The target is a YceI family protein from Deinococcus. Its site centers on a stretch of strand and loop rich in valine and isoleucine, flanked by a helix and by a second loop containing alanine, glycine and serine.

Target sequence: MNTRVGSWMLGGLFLLSSLASAAPYKASGGQAAFDYRVIIIPVHGETAQVSAALEINPDDLASVGGTLKVNVASLKTGNSLRDEHMRGALGAAQFPDAVFTLTSVQGLGSLPEGQPVSSTVTGQFSLRGVSKTLNAPVKLTRQGNTIAVATQFKFNPHDFGVDYAGGASSIAVGVSFRLATP

The starting design is a helical minibinder of 68 residues: DEVPFDERDPTRFGRLFRAFSRYLAAGRYREAFRVYERLRRAPRNPEQRRKFAIVRRAYRSVRRELRQ

This is the structural model for those sequences.
């Protein structure tokens, strides 16, 4: 009785199931919004100029990396005078992007198909040329070759040398985008 | 670093404080400066003086930016 060919076929199937690897995931658009106050006046701003280039294995999130950028030079608040002053405070001529460099995804091993999951990401947040560690909550939804991402967090703009005239010490940020792999 | 304020303060200081805040938030700095000159003489109590310190810091920041 010769079973050598059957053993090869079974071994091949096992290897295929265990060989998933990280892939490039990209976004060329999204939504970033922020809310803060000038003294007592609430201000809302937003931009669609969100881009990302990440390396993700959705079946094993231990080895994530890459960058997300929001073009802060393009932020709009509905008032062109305010937008000009905001670009100045952000140093947008020299530092046109807020940059997040992803380091890890906490407590989440994989992304199930179709089911939204919540986690915390860790990485370096750079604004106006100053970088600091950021831990931010994230919701992730995998759908085939795409991953929908949404996050909300707060930060103190003074920690980055961003000083708006009359600006509060807390800015609320929301970012959403859809990653795709070719 | 929350601004301690009574948004409905009906006094002359309260009205000027809200007007300054609105002009500043709109980027209407010339109008904010005119309100500032009246506002600096308006505080009547320690809370209003603390609020004025916030206004003065914002005023000085705009003045520095415009001298560039």
């Amino acid at each position: 009785m010769n079973t050598r060919v059957g053993s090869w076929m079974l071994g091949g199937l096992f290897l295929l199931s265990s060989l998933a690897s990280a892939a490039p995931y990209k976004a060329s658009g999204g939504q970033a919004a922020f809310d803060y106050r000038v003294i007592i006046i609430p201000v809302h701003g937003e931009t669609a100029q969100v881009s990302a280039a990440l390396e993700i294995n959705p079946d094993d999130l231990a080895s994530v990396g890459g960058t997300l950028k929001v073009n802060v030079a393009s932020l709009k608040t509905g008032n062109s005078l305010r937008d000009e002053h905001m670009r100045g405070a952000l140093g947008a001529a020299q530092f046109p992007d807020a940059v997040f460099t992803l380091t890890s995804v906490q407590g989440l091993g994989s992304l199930p198909e179709g089911q939204p999951v919540s986690s915390t990401v860790t990485g370096q947040f750079s604004l106006r040329g100053v970088s600091k560690t950021l831990n931010a909550p994230v919701k992730l939804t995998r759908q085939g070759n795409t991953i929908a991402v949404a996050t909300q967090f707060k930060f103190n703009p003074h920690d980055f040398g961003v000083d708006y005239a009359g600006g509060a010490s807390s800015i609320a940020v929301g970012v959403s985008f859809r990653l795709a792999t070719p | 670093d929350e601004v301690p304020f009574d948004e409905r303060d009906p006094t002359r200081f309260g009205r000027l404080f809200r007007a300054f805040s609105r002009y500043l938030a709109a980027g209407r700095y010339r109008e904010a400066f005119r309100v500032y000159e009246r506002l600096r003489r308006a505080p009547r109590n320690p809370e209003q003086r603390r609020k004025f310190a916030i206004v003065r810091r914002a005023y000085r920041s705009v003045r520095r930016e415009l001298r560039q």

All structures and effects on binding described here come from prediction, and none from a laboratory test. At the start, the binder's first helix lies against target Val38 through Ile41, and binder Tyr29 meets target His85. Each round makes one mutation in the working design, the best binder so far.

Round 1 changes aspartate 1 to glutamine. Re: this mutation, the binder is predicted to hold the target about as tightly as before. Asp1, at the tip of the binder's opening loop, touches target Ser169 and hydrogen bonds to it, whereas Gln1 has no lasting contact. Terminal residues are often mobile, which may be why this bond seems to matter little. Asp1 stays.

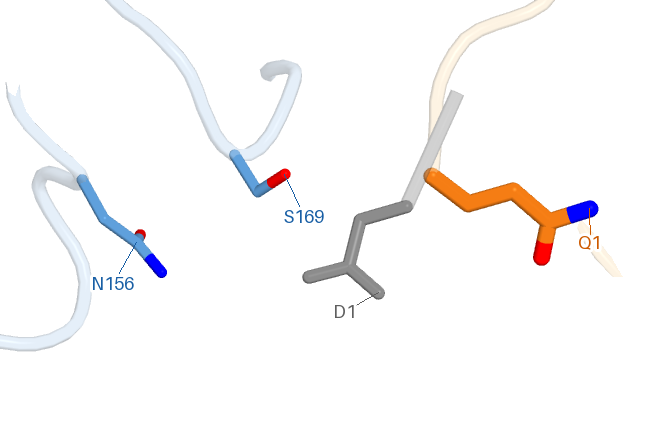
Aspartate 1 to glutamine near target Asn156 and Ser169, with the old side chain in gray, the new one in orange and target residues in blue. In every panel, a dashed line is a polar contact in that particular model; the text goes by what most predictions agree on, which may be fewer bonds.

Round 2 changes serine 21 to glutamate. Per the prediction, this appears to compromise binding. Ser21, in the first helix, nestles against target Ile39, Ile40 and Ile41. Glu21 instead forms a salt bridge with target Arg37 and touches target Pro42, and the binder shifts. Binder Phe20 trades target Ile39 for Ile40, and binder Phe17 also loses Ile39. Binder Leu24 trades target Val38 for Ile41 and gains a backbone hydrogen bond to target Arg82. The salt bridge apparently cannot repay the disturbed hydrophobic fit, and Ser21 stays.

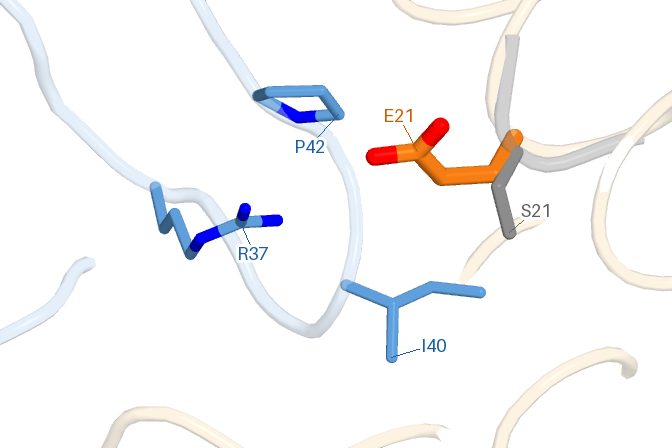
Serine 21 to glutamate with target Arg37, Ile40 and Pro42, the old binder overlaid on the new pose.

Round 3 changes phenylalanine 17 to threonine. Relative to the working design, the mutation is likely to be highly detrimental to binding. Phe17, in the first helix, covers target Ile39 and Ile40, and with Thr17 the binder cannot be placed reliably. A small polar side chain presumably leaves these greasy residues poorly covered, so Phe17 is retained.

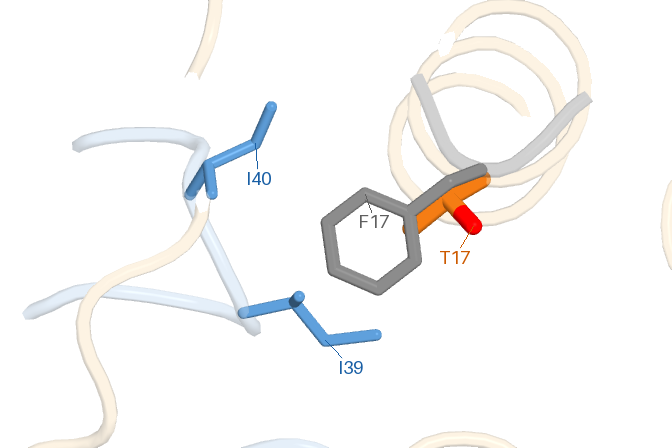
Phenylalanine 17 to threonine with target Ile39 and Ile40, the variant overlaid on the earlier pose.

Round 4 changes alanine 26 to leucine. In silico, this should lower affinity sharply. Ala26, at the end of the first helix, only grazes target Asn79, Leu81 and Arg82, and the leucine variant has no dependable binding arrangement. Light contact need not mean spare room: there may be space for little more than a methyl group. Ala26 stays.

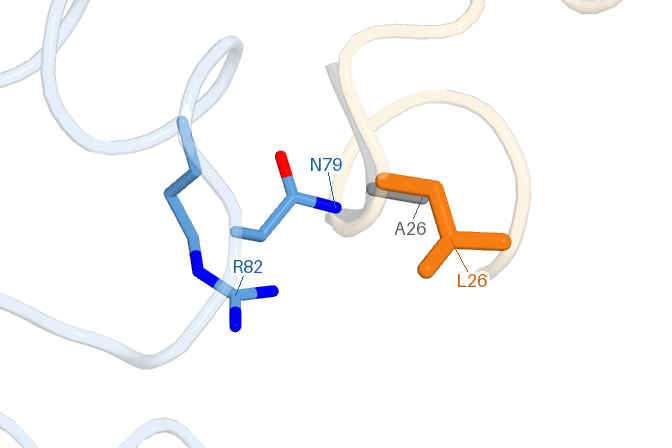
Alanine 26 to leucine with target Asn79 and Arg82, the variant overlaid on the earlier pose.

Round 5 changes alanine 58 to glycine. Note that this greatly weakens predicted affinity. Ala58, in the third helix, brushes target Ala165 and Gly166, while with Gly58 the binder's position becomes uncertain. Glycine removes the methyl group and tends to loosen helices, and either effect could be responsible. The mutation is dropped.

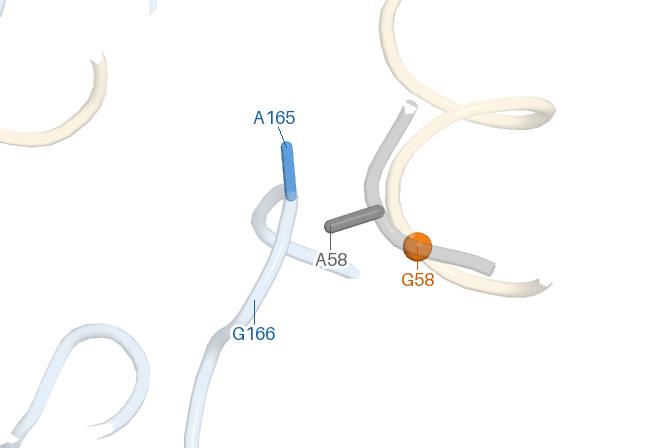
Alanine 58 to glycine with target Ala165 and Gly166, the variant overlaid on the earlier pose.

Round 6 changes serine 21 to glycine. With this mutation, the binder is expected to hold the target far more loosely. Serine's contacts with target Ile39, Ile40 and Ile41 give way to a complex that cannot be modelled with confidence. Taken with the glutamate result, this suggests that the position needs a compact side chain, filling the space without displacing the helix. Ser21 stays.

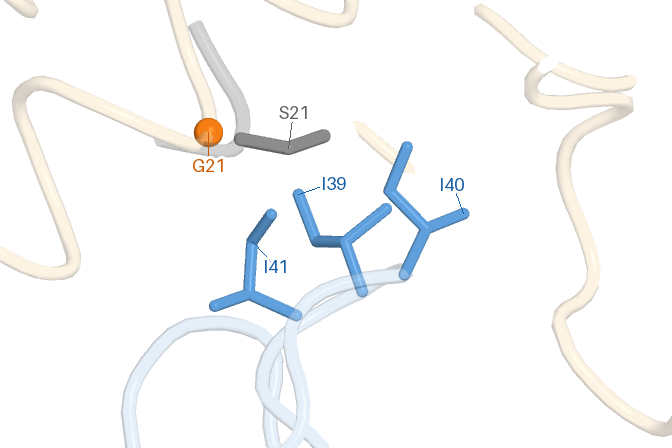
Serine 21 to glycine with target Ile39, Ile40 and Ile41, the variant overlaid on the earlier pose.

Round 7 changes phenylalanine 17 to isoleucine. By the prediction, binding appears severely compromised. Where the ring lay across target Ile39 and Ile40, isoleucine yields no trustworthy pose, so hydrophobicity alone seems insufficient. Both isoleucine and threonine are smaller than phenylalanine and branch near the backbone, so they may lack its reach and suit the helix less well. Phe17 stays.

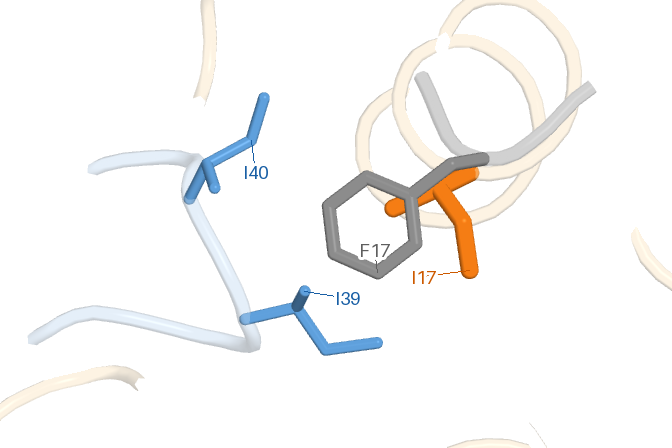
Phenylalanine 17 to isoleucine with target Ile39 and Ile40.

Round 8 changes leucine 24 to alanine. This is likely to be very harmful to binding compared with the working design. From the first helix, Leu24 reaches target Val38, Ile39 and Ala165, bridging separate stretches of the target chain. The alanine variant finds no convincing placement, plausibly because it leaves a hollow between them. Leu24 is kept.

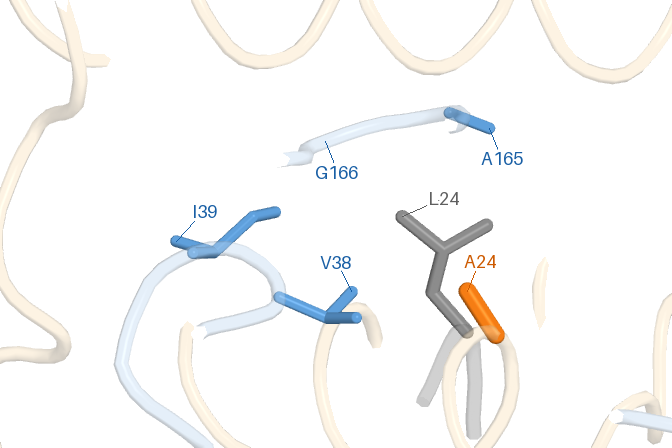
Leucine 24 to alanine with target Val38, Ile39, Ala165 and Gly166, the variant overlaid on the earlier pose.

Round 9 changes alanine 58 to leucine. In silico, affinity should fall steeply. Alanine's slight contact with target Ala165 and Gly166 is replaced by an unresolved binding mode. Since glycine also fares badly, the position looks narrowly sized, with leucine probably crowding the target loop. Ala58 stays.

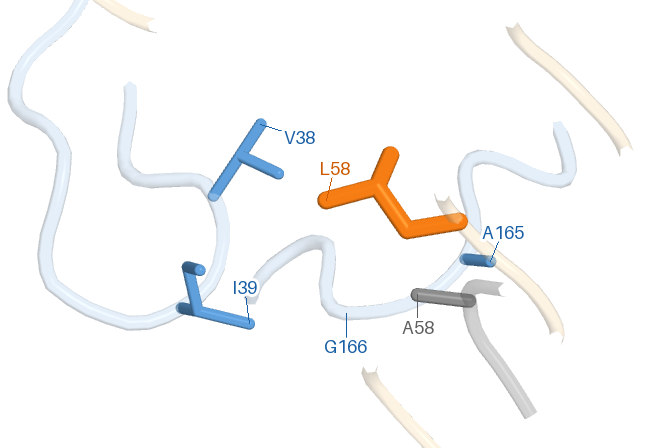
Alanine 58 to leucine with target Val38, Ile39, Ala165 and Gly166.

Round 10 changes lysine 51 to aspartate. Note that this improves predicted affinity. Neither residue, in the third helix, makes a persistent contact with the target, so contacts do not explain the gain. One possibility is that a negative charge eases repulsion within this arginine-rich binder. Asp51 enters the working design.

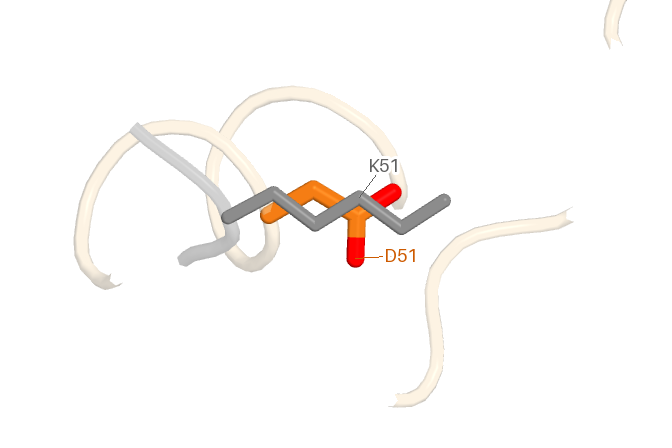
Lysine 51 to aspartate, with no target residue near enough to draw.

Round 11 changes arginine 22 to tryptophan. Re: this mutation, the binder is modelled as binding much more loosely. In the working design, Arg22 in the first helix rests against target Ile41. Trp22 only skims that residue, and binder Glu7 loses its contact with target Ile40. Arginine's flexible stem may follow this edge of the site better than a rigid double ring can. Arg22 stays.

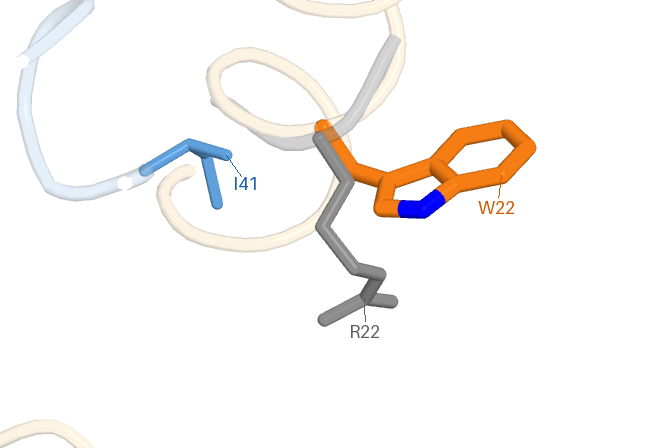
Arginine 22 to tryptophan with target Ile41.

Round 12 changes proline 43 to valine. Per the prediction, this appears to boost binding. The position lies in the binder's loop between the second and third helices, and neither residue touches the target consistently. Contacts again offer no explanation, though releasing proline's backbone constraint might let the helices settle differently. Val43 joins Asp51 in the working design.

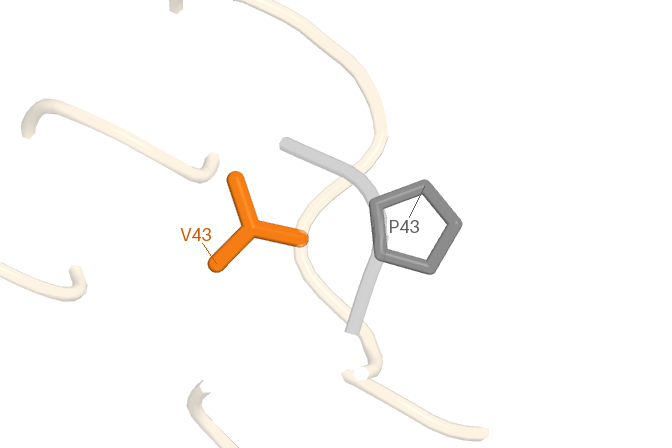
Proline 43 to valine, with no target residue near enough to draw.

Round 13 changes alanine 25 to tyrosine. Against the working design, this is likely to be strongly detrimental to binding. Ala25, in the first helix, tucks against target Val38 and Ile41 and makes a backbone hydrogen bond to target Arg82. With Tyr25, no credible pose emerges. A large ring probably prevents the close approach these contacts require, and Ala25 remains.

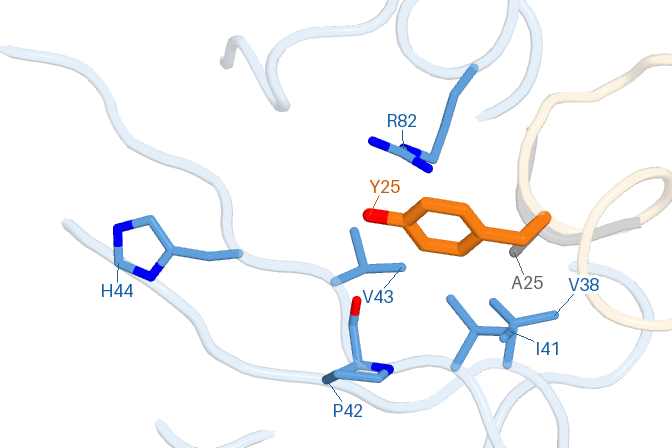
Alanine 25 to tyrosine with target Val38, Ile41 through His44 and Arg82, the variant overlaid on the earlier pose.

Round 14 changes arginine 67 to alanine. In silico, this should not appreciably alter affinity. Both side chains, near the end of the third helix, lack regular contact with the target. Binder Asp1 picks up its contact and hydrogen bond with target Ser169 to no evident benefit, consistent with round 1. Arg67 stays.

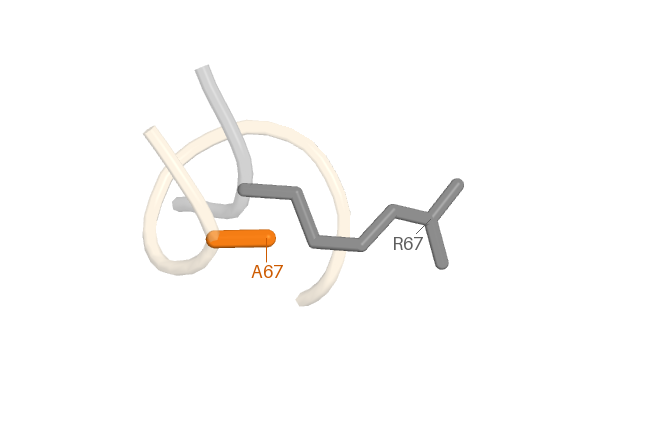
Arginine 67 to alanine, with no target residue near enough to draw.

Round 15 changes alanine 32 to leucine. Note that this leaves predicted affinity roughly as is. The position, in the second helix, has no sustained target contact before or after. Binder Asp1 gains contact with target Ser169, while binder Gly27 loses a backbone hydrogen bond to target His85. Extra bulk seems tolerated here but offers no advantage, so Ala32 stays.

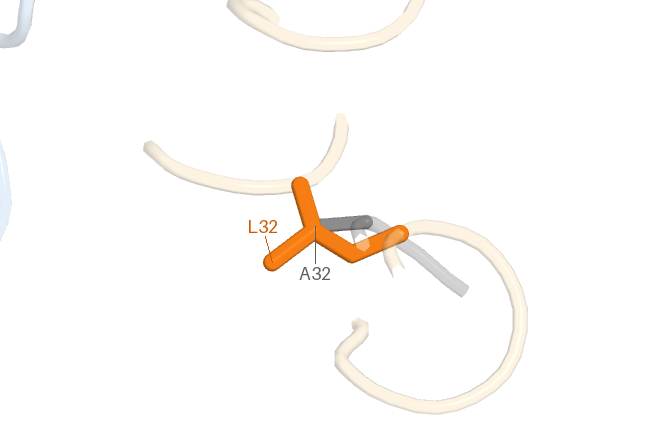
Alanine 32 to leucine, with no target residue near enough to draw.

Round 16 changes arginine 18 to tyrosine. With this mutation, binding is predicted to be much looser. Arg18, in the first helix, lightly touches target Ile40, whereas Tyr18 lies against both Ile40 and Ile41. Binder Arg22 also gains contact with target Ile41, and binder Asp1 touches and hydrogen bonds to target Ser169. These added contacts do not account for the loss, and they show that a fuller interface need not be a better one. Arg18 stays.

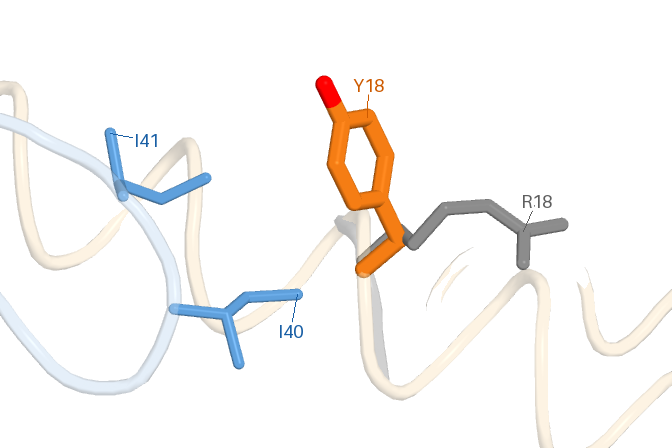
Arginine 18 to tyrosine with target Ile40 and Ile41.

The best design overall carries lysine 51 to aspartate and proline 43 to valine. Its interface is confidently modelled, and it is predicted to bind far better than the start.

Final sequence: DEVPFDERDPTRFGRLFRAFSRYLAAGRYREAFRVYERLRRAVRNPEQRRDFAIVRRAYRSVRRELRQ

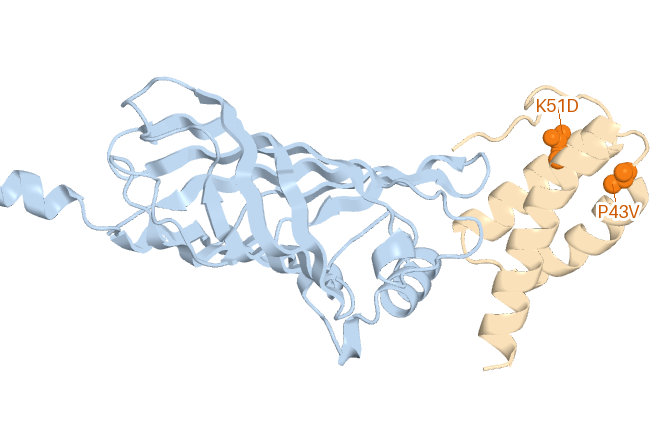
The final complex, with the target in pale blue, the binder in pale orange and the side chains that differ from the start as orange spheres.

For this target, the predictions favor a closely fitted helix against target Val38 through Ile41. On the binder, that means an aromatic ring at 17 over target Ile39 and Ile40, and leucine at 24 reaching target Val38, Ile39 and Ala165. It also means small side chains where the proteins come close: serine at 21 and alanine at 25, 26 and 58. Arginine is preferred to the aromatics tried at 18 and 22.

Around this core, binder Val3, Phe5 and Glu7 help cover target Ile40, binder Gly27 and Tyr29 meet target His85, and binder Ser61 touches target Ala165, though none of these positions is tested. The hydrogen bond from binder Asp1 appears dispensable.

The predictions argue against bulk at 25, 26 or 58, glycine at 21 or 58, smaller side chains at 17 or 24, and a salt bridge from 21 that displaces the helix. They favor preserving the contact face and looking beyond it for gains, as with binder Val43 and Asp51.